Editing a minibinder against a GNAT family N-acetyltransferase

The target is a GNAT family N-acetyltransferase from Coriobacteriia.

Target sequence: MNLPGLVTVQPDRTEELDALARMVGTCFLEEMWYVTWLEALDELGIGRDRKLEITRAVIRSDYEVTAPYQCVYALPDRAGAANVYLRSELGDVDWTELEEESGALLAEVLTDEEIDVLGPRIEAMDPISSTSWPLERAAADEDFIYFISAGVDPEKRGSGAFRRLFTPFLEYADEHGLACYLDCYTERLEQLYGHFGFETVERRSIDAFPIEERLMVRRAR

Starting binder sequence: FRSSSSSSSGLSREQRREMIIFVGRAVRKFREENKDNDDLSDLELRAKVRALIKRLKREYRELYGR

Nothing here was measured: the structures are predictions, and every binding outcome is inferred from them.

The first variant edits the starting binder, our initial reference, with E14→L, R31→E, D42→G and R46→K, and it ranks far lower. Binder R31 forms a salt bridge with target E108, so glutamate there replaces attraction with likely repulsion. K46 keeps the bridge to target E64 but stops packing on target T14. The charge reversal is a reasonable suspect, though it is not tested alone.

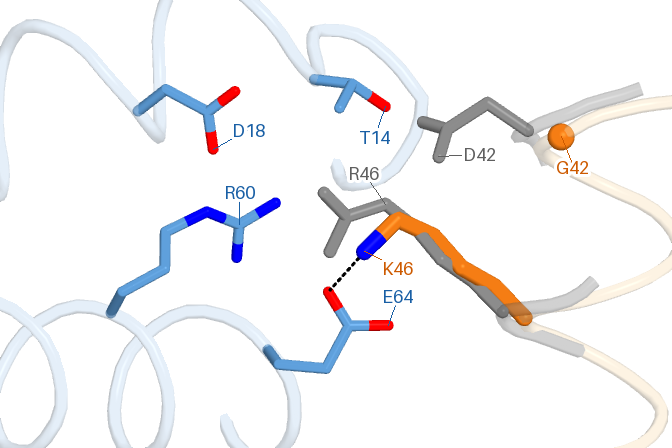
R46→K and D42→G near target T14, D18, R60 and E64, with old side chains gray, new ones orange and target residues blue. Throughout, dashed lines are the polar contacts of just the one model drawn; the text counts only contacts that most of the models share.

With S6→K and R17→L, predicted binding is improved. In the binder's first helix, L17 trades a salt bridge to target E123 for packing against it, while staying on target G119. K6 finds no lasting partner. Elsewhere, binder R16 gains a bridge to target E99 and binder R46 gains hydrogen bonds to target P11 and T14, although binder R2 loses its links to target D183 and Y185. Neither edit can be credited separately, and both carry forward in the new reference.

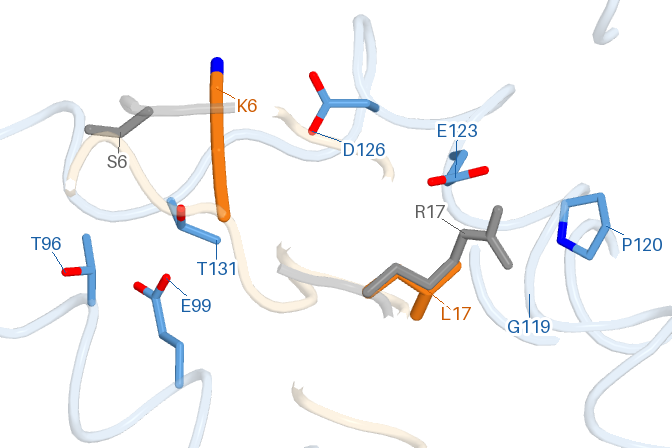
R17→L and S6→K with target E99, G119, E123 and D126.

R2→K with L43→F leaves predicted binding essentially unchanged, so neither is kept. In the binder's N-terminal loop, R2 only grazes target W33, whereas K2 packs against it, bridges to target D183 and hydrogen-bonds to target Y185. In the second helix, the larger F43 extends its packing from target D12 to P11 and T14. A richer set of contacts does not guarantee a higher rank.

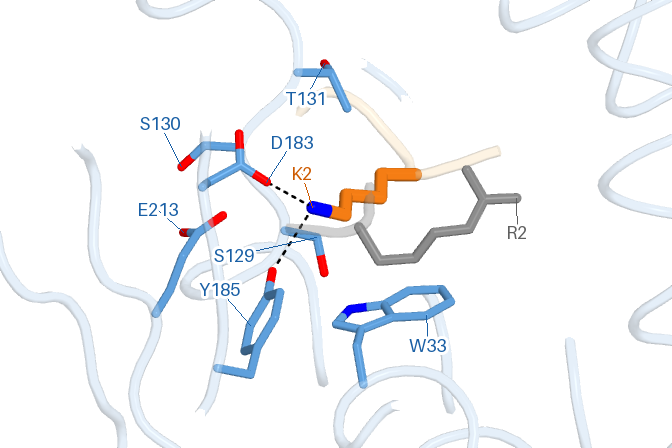
R2→K near target W33, D183 and Y185, with the old binder overlaid on the new pose.

The variant carrying R2→S and R46→F underperforms badly in silico. Binder R46 hydrogen-bonds to the target's P11 backbone and T14 and pairs with target E64. Phenylalanine has neither charge nor hydrogen-bond donors in its side chain, and simply rests on E64. The binder shifts, and its L43 leaves target D12. Since position 2 has little contact to lose, R46→F seems the likelier cause.

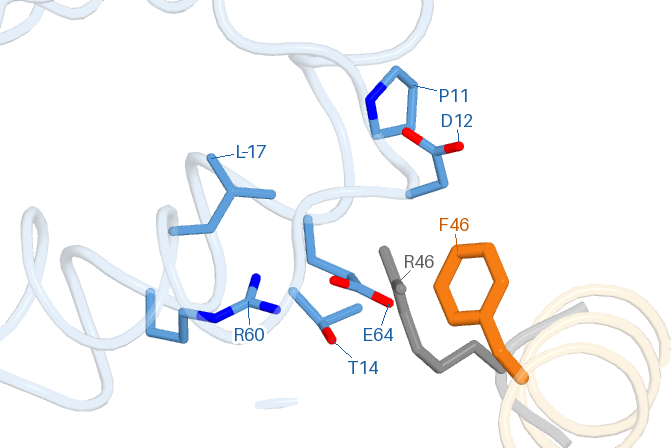
R46→F beside target P11, D12, T14 and E64.

S4→M plus R16→Y sharply reduces predicted binding. M4 adds packing on target I122, E123 and D126. Y16 still lies against target E100, but gives up arginine's salt bridges to target E99 and E100 and its hydrogen bond to the target's T96 backbone. This acidic patch probably needs a positive partner more than the loop needs extra packing.

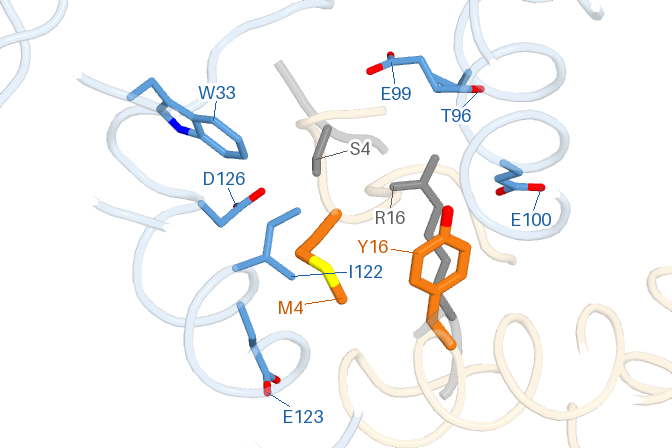
R16→Y and S4→M with target T96, E99, E100, I122 and D126.

Combining R2→K, E14→S, L43→Q and K57→G gives a variant that ranks lower. K2 bridges to target D183 and E213, and the S14 backbone hydrogen-bonds to target E123. However, Q43 lets go of target D12, and glycine erases binder K57's bridges to target E97, E100 and E101. Glycine also tends to destabilize helices, so the losses plausibly outweigh the gains.

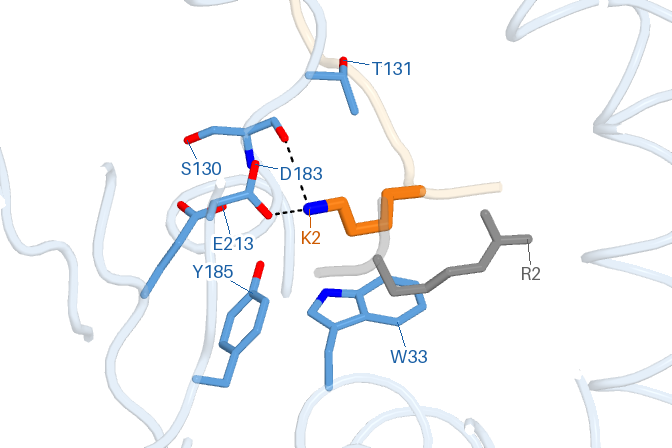
R2→K near target W33, D183 and E213, with the old binder superimposed on the new pose.

Next come L17→V, I21→E, R50→S and I53→F, which together rank far lower. The binder cannot be placed reliably, so there are no new contacts to read. In the reference, I21 sits on target I115, and I53 fits against target E101, A104 and L105. A charge at the former or a bulky ring at the latter might spoil that packing.

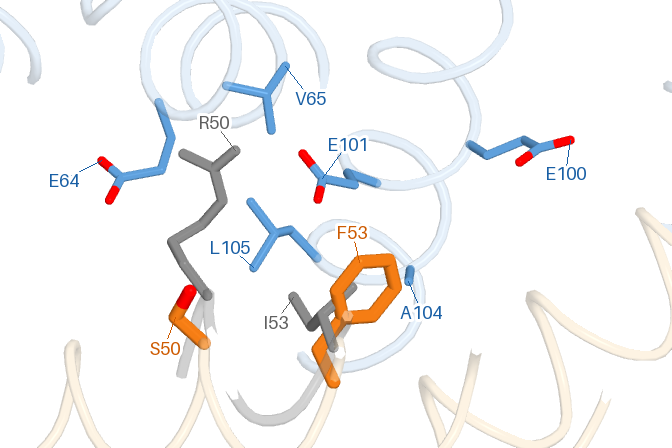
I53→F and R50→S with target E64, E101, A104 and L105.

F1→K and R50→Q rank about level with the reference, which stays. Neither F1 nor K1 holds on to the target, and position 50 goes from skimming target E64 to skimming it and nearby residues. Apparently little is at stake in either swap.

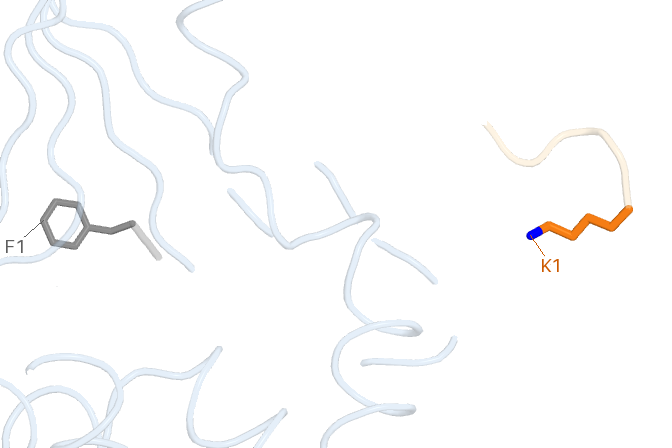
F1→K with the old binder overlaid on the new pose and no target residue near enough to draw.

Predicted binding after E14→Q, R25→L, R46→Q and R61→Y is about the same, and these edits are dropped. Position 14 stays marginal, and L25 loses the bridge to target D112. Q46 and Y61 also give up salt bridges, but hydrogen-bond to and pack on target E64 and E100, respectively. Some of the binder's positive charges therefore look replaceable, including the one at 46.

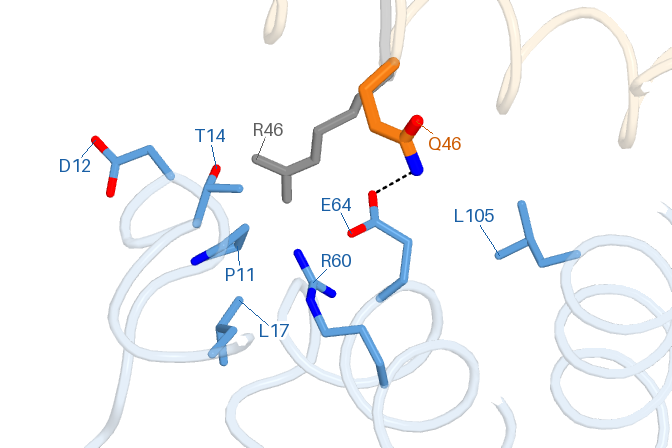
R46→Q beside target P11, T14, R60 and E64.

A large drop in rank follows G24→W, K54→N, K57→N and R61→K. Tryptophan spreads across target G103, A104, A107, L110 and I115, and the binder changes position. The asparagines lose the lysines' bridges to the target's E97, E100 and E101 cluster, while K61 bridges only to E100. The ring may wedge into a space suited to glycine, the lost charges may loosen the second helix's grip, or both.

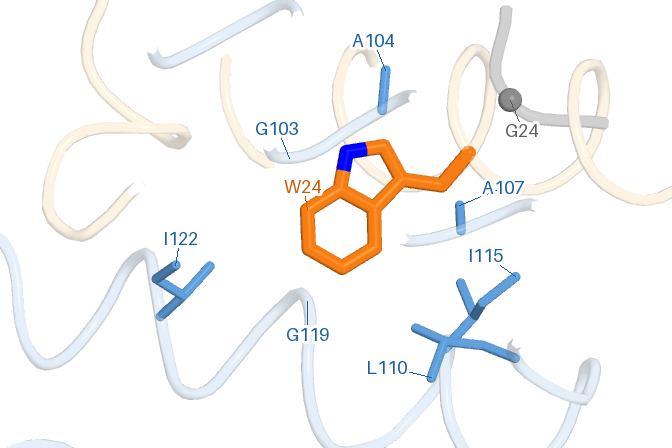
G24→W against target G103, A104, A107, L110 and I115.

The pair L43→M and R46→N underperforms in silico. Neither new side chain stays in touch with the target, so the packing on target D12 and the polar links to target P11, T14 and E64 disappear. Asparagine is one carbon shorter than the glutamine tolerated earlier and may be unable to reach E64.

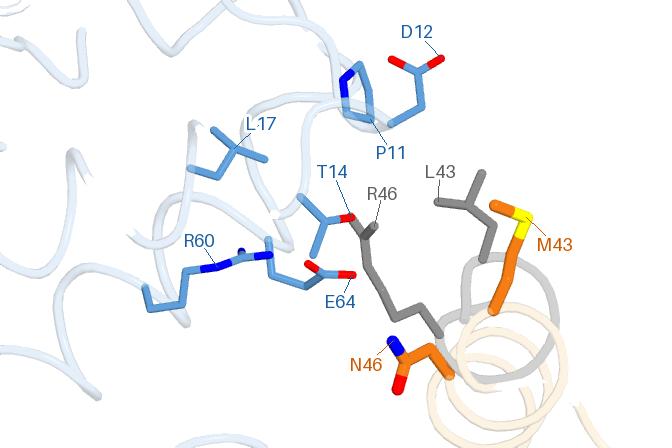
R46→N and L43→M with target P11, D12, T14 and E64.

S3→Y with V23→T makes no real difference to predicted binding, and the reference stands. Y3 finds target I122, where serine had no partner. T23 packs on target A104 as valine does, which fits their similar branched shapes.

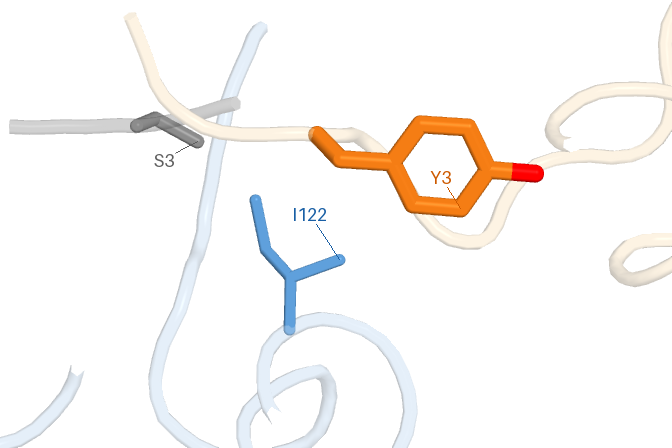
S3→Y beside target I122, with the old binder laid over the new pose.

With R2→N, R13→H, D42→L and R46→P, predicted binding is greatly reduced. N2 picks up target E99 and T131, while H13 touches target D126 without arginine's salt bridge. L42 loses the hydrogen bond to target T14, P46 hardly reaches target E64, and binder L43 comes off target D12. Proline lacks a backbone NH and may also distort this part of the second helix.

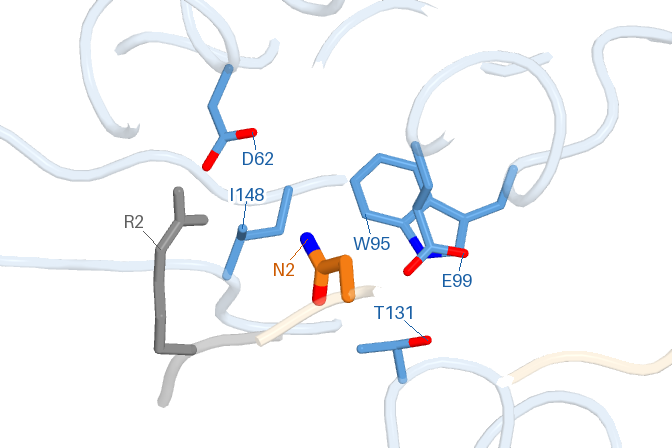
R2→N near target E99 and T131, with the old binder overlaid on the new pose.

The set E14→R, R16→Y, I21→Y and R31→H ranks far below the reference. No dependable binding arrangement emerges, so new contacts cannot explain the result. Binder R16, which pairs with target E99 and E100, and binder I21, which covers target I115, were both replaced in earlier steep drops, making them suspects.

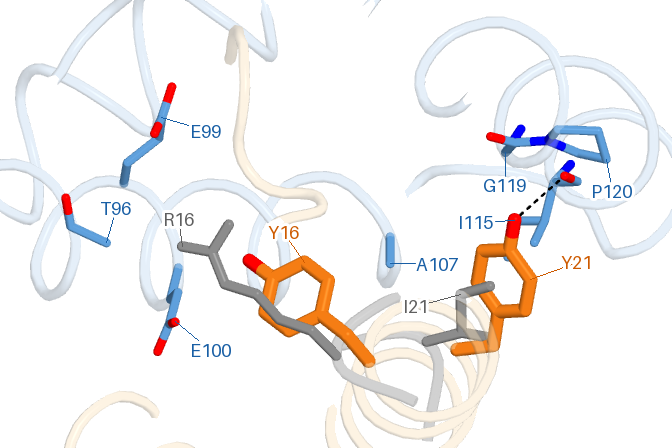
I21→Y and R16→Y with target E99, E100 and I115.

Another variant brings F1→I, R13→K, R46→Y and R50→K, and it strongly underperforms in silico. Position 1 remains unengaged, K13 preserves the bridge to target D126, and K50 gains one to target E101. Y46 hydrogen-bonds to target E64 as the tolerated glutamine did, so that bond does not ensure a good rank. One difference is that binder L43 now loses target D12, as it did with F46, suggesting that a ring at 46 disturbs neighboring packing.

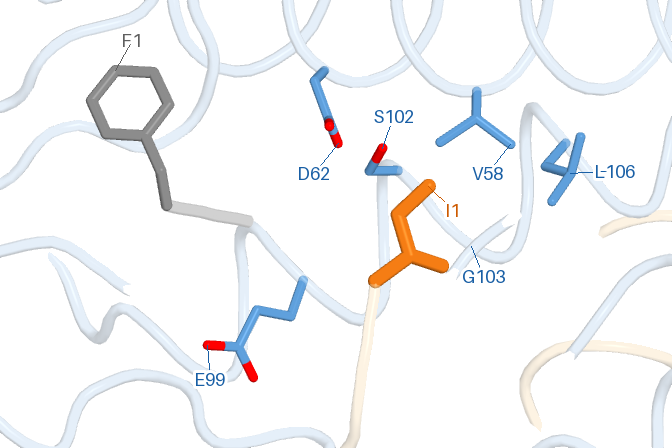
F1→I near target V58, D62, G103 and L106, with the old binder superimposed on the new pose.

F1→E, M19→A, R50→K and K57→Y reduce predicted binding by a wide margin. E1 stays unengaged, A19 no longer reaches target E100, and Y57 packs on E100 without any of lysine's salt bridges. K50 pairs with target E64, but the binder as a whole moves. Every replacement of binder K57 has accompanied a decline, which suggests its charge matters, although other edits always came along.

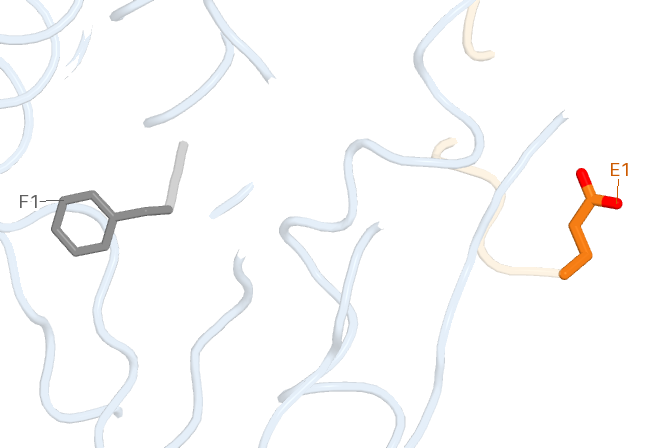
F1→E with the old binder laid over the new pose and no target residue within drawing range.

S5→T and R13→H roughly tie with the reference and are not adopted. H13 exchanges the bridge to target D126 for packing on target E123 and D126, and the T5 backbone adds a hydrogen bond to D126. That makes R13→H an unlikely sole cause of the drop in the proline variant.

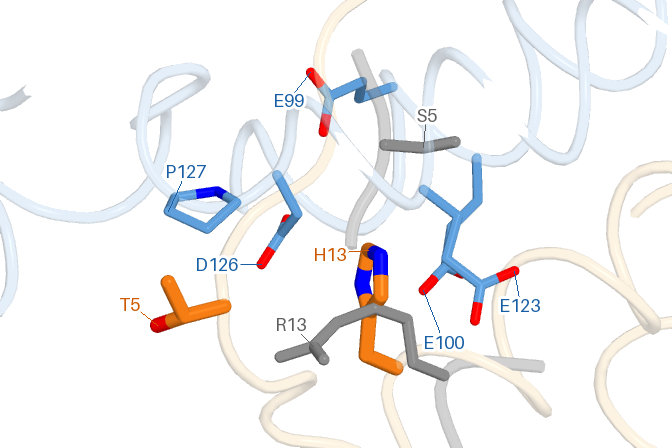
R13→H and S5→T with target E99, E123 and D126.

Together, R2→K, E14→R, R31→Y and L43→F outperform the reference in silico and are all kept. K2 again settles against target W33 and bridges to target D183, and F43 covers target P11, D12 and T14. R14 forms a salt bridge with target E123, which the like-charged glutamate only brushed. Y31 keeps the packing on target E108 without the bridge. Because R2→K and L43→F were neutral as a pair, the gain probably involves E14→R, R31→Y or their interplay with that pair.

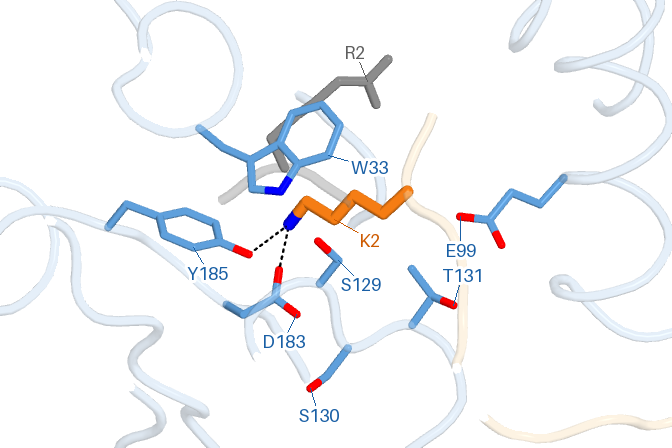
R2→K among target W33, E99, T131, D183 and Y185, with the old binder overlaid on the new pose.

This variant is the best overall. It ranks higher than the start, has a confidently predicted interface, and carries R2→K, S6→K, E14→R, R17→L, R31→Y and L43→F.

Final binder sequence: FKSSSKSSSGLSRRQRLEMIIFVGRAVRKFYEENKDNDDLSDFELRAKVRALIKRLKREYRELYGR

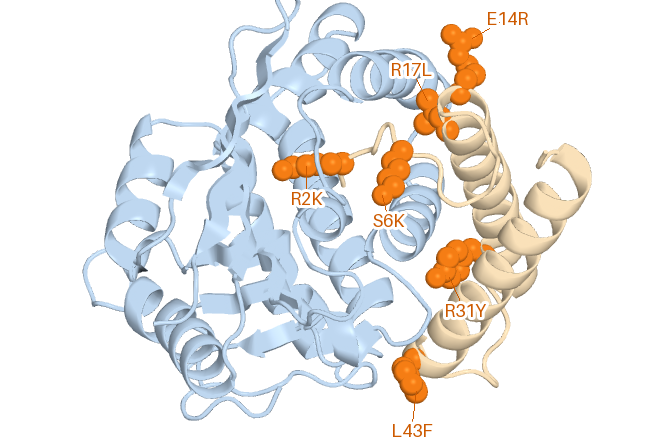
The final complex, with the target pale blue, the binder pale orange and side chains that differ from the start as orange spheres.

Against this acidic surface, the predictions favor long, positive side chains in particular places. The strongest cases are binder R16, facing target E99 and E100, and binder K57, facing target E100 and E101. Binder R14 and K54 add bridges to target E123 and E101, and binder R28 holds the target backbone at A107, E108 and L110. Charge seems less essential at binder positions 13, 25, 31 and 61.

Between those charges, the predictions favor close nonpolar packing: binder L17 on target G119, binder I20 on target E100 and G103, binder I21 on target I115, and binder I53 on target A104 and L105. They also favor leucine or phenylalanine at binder position 43 against target D12, with arginine or glutamine at 46 reaching target E64. Extra contacts from the binder's N-terminal loop bring no consistent benefit.

The predictions disfavor binders that lose R16 or K57, put an acid at 31, put charge or a ring at 21, add bulk at 24 or 53, or place an aromatic residue, asparagine or proline at 46. Even lysine at 46 appears only in a much lower-ranked variant. Since every variant combines edits, each of these preferences remains an inference.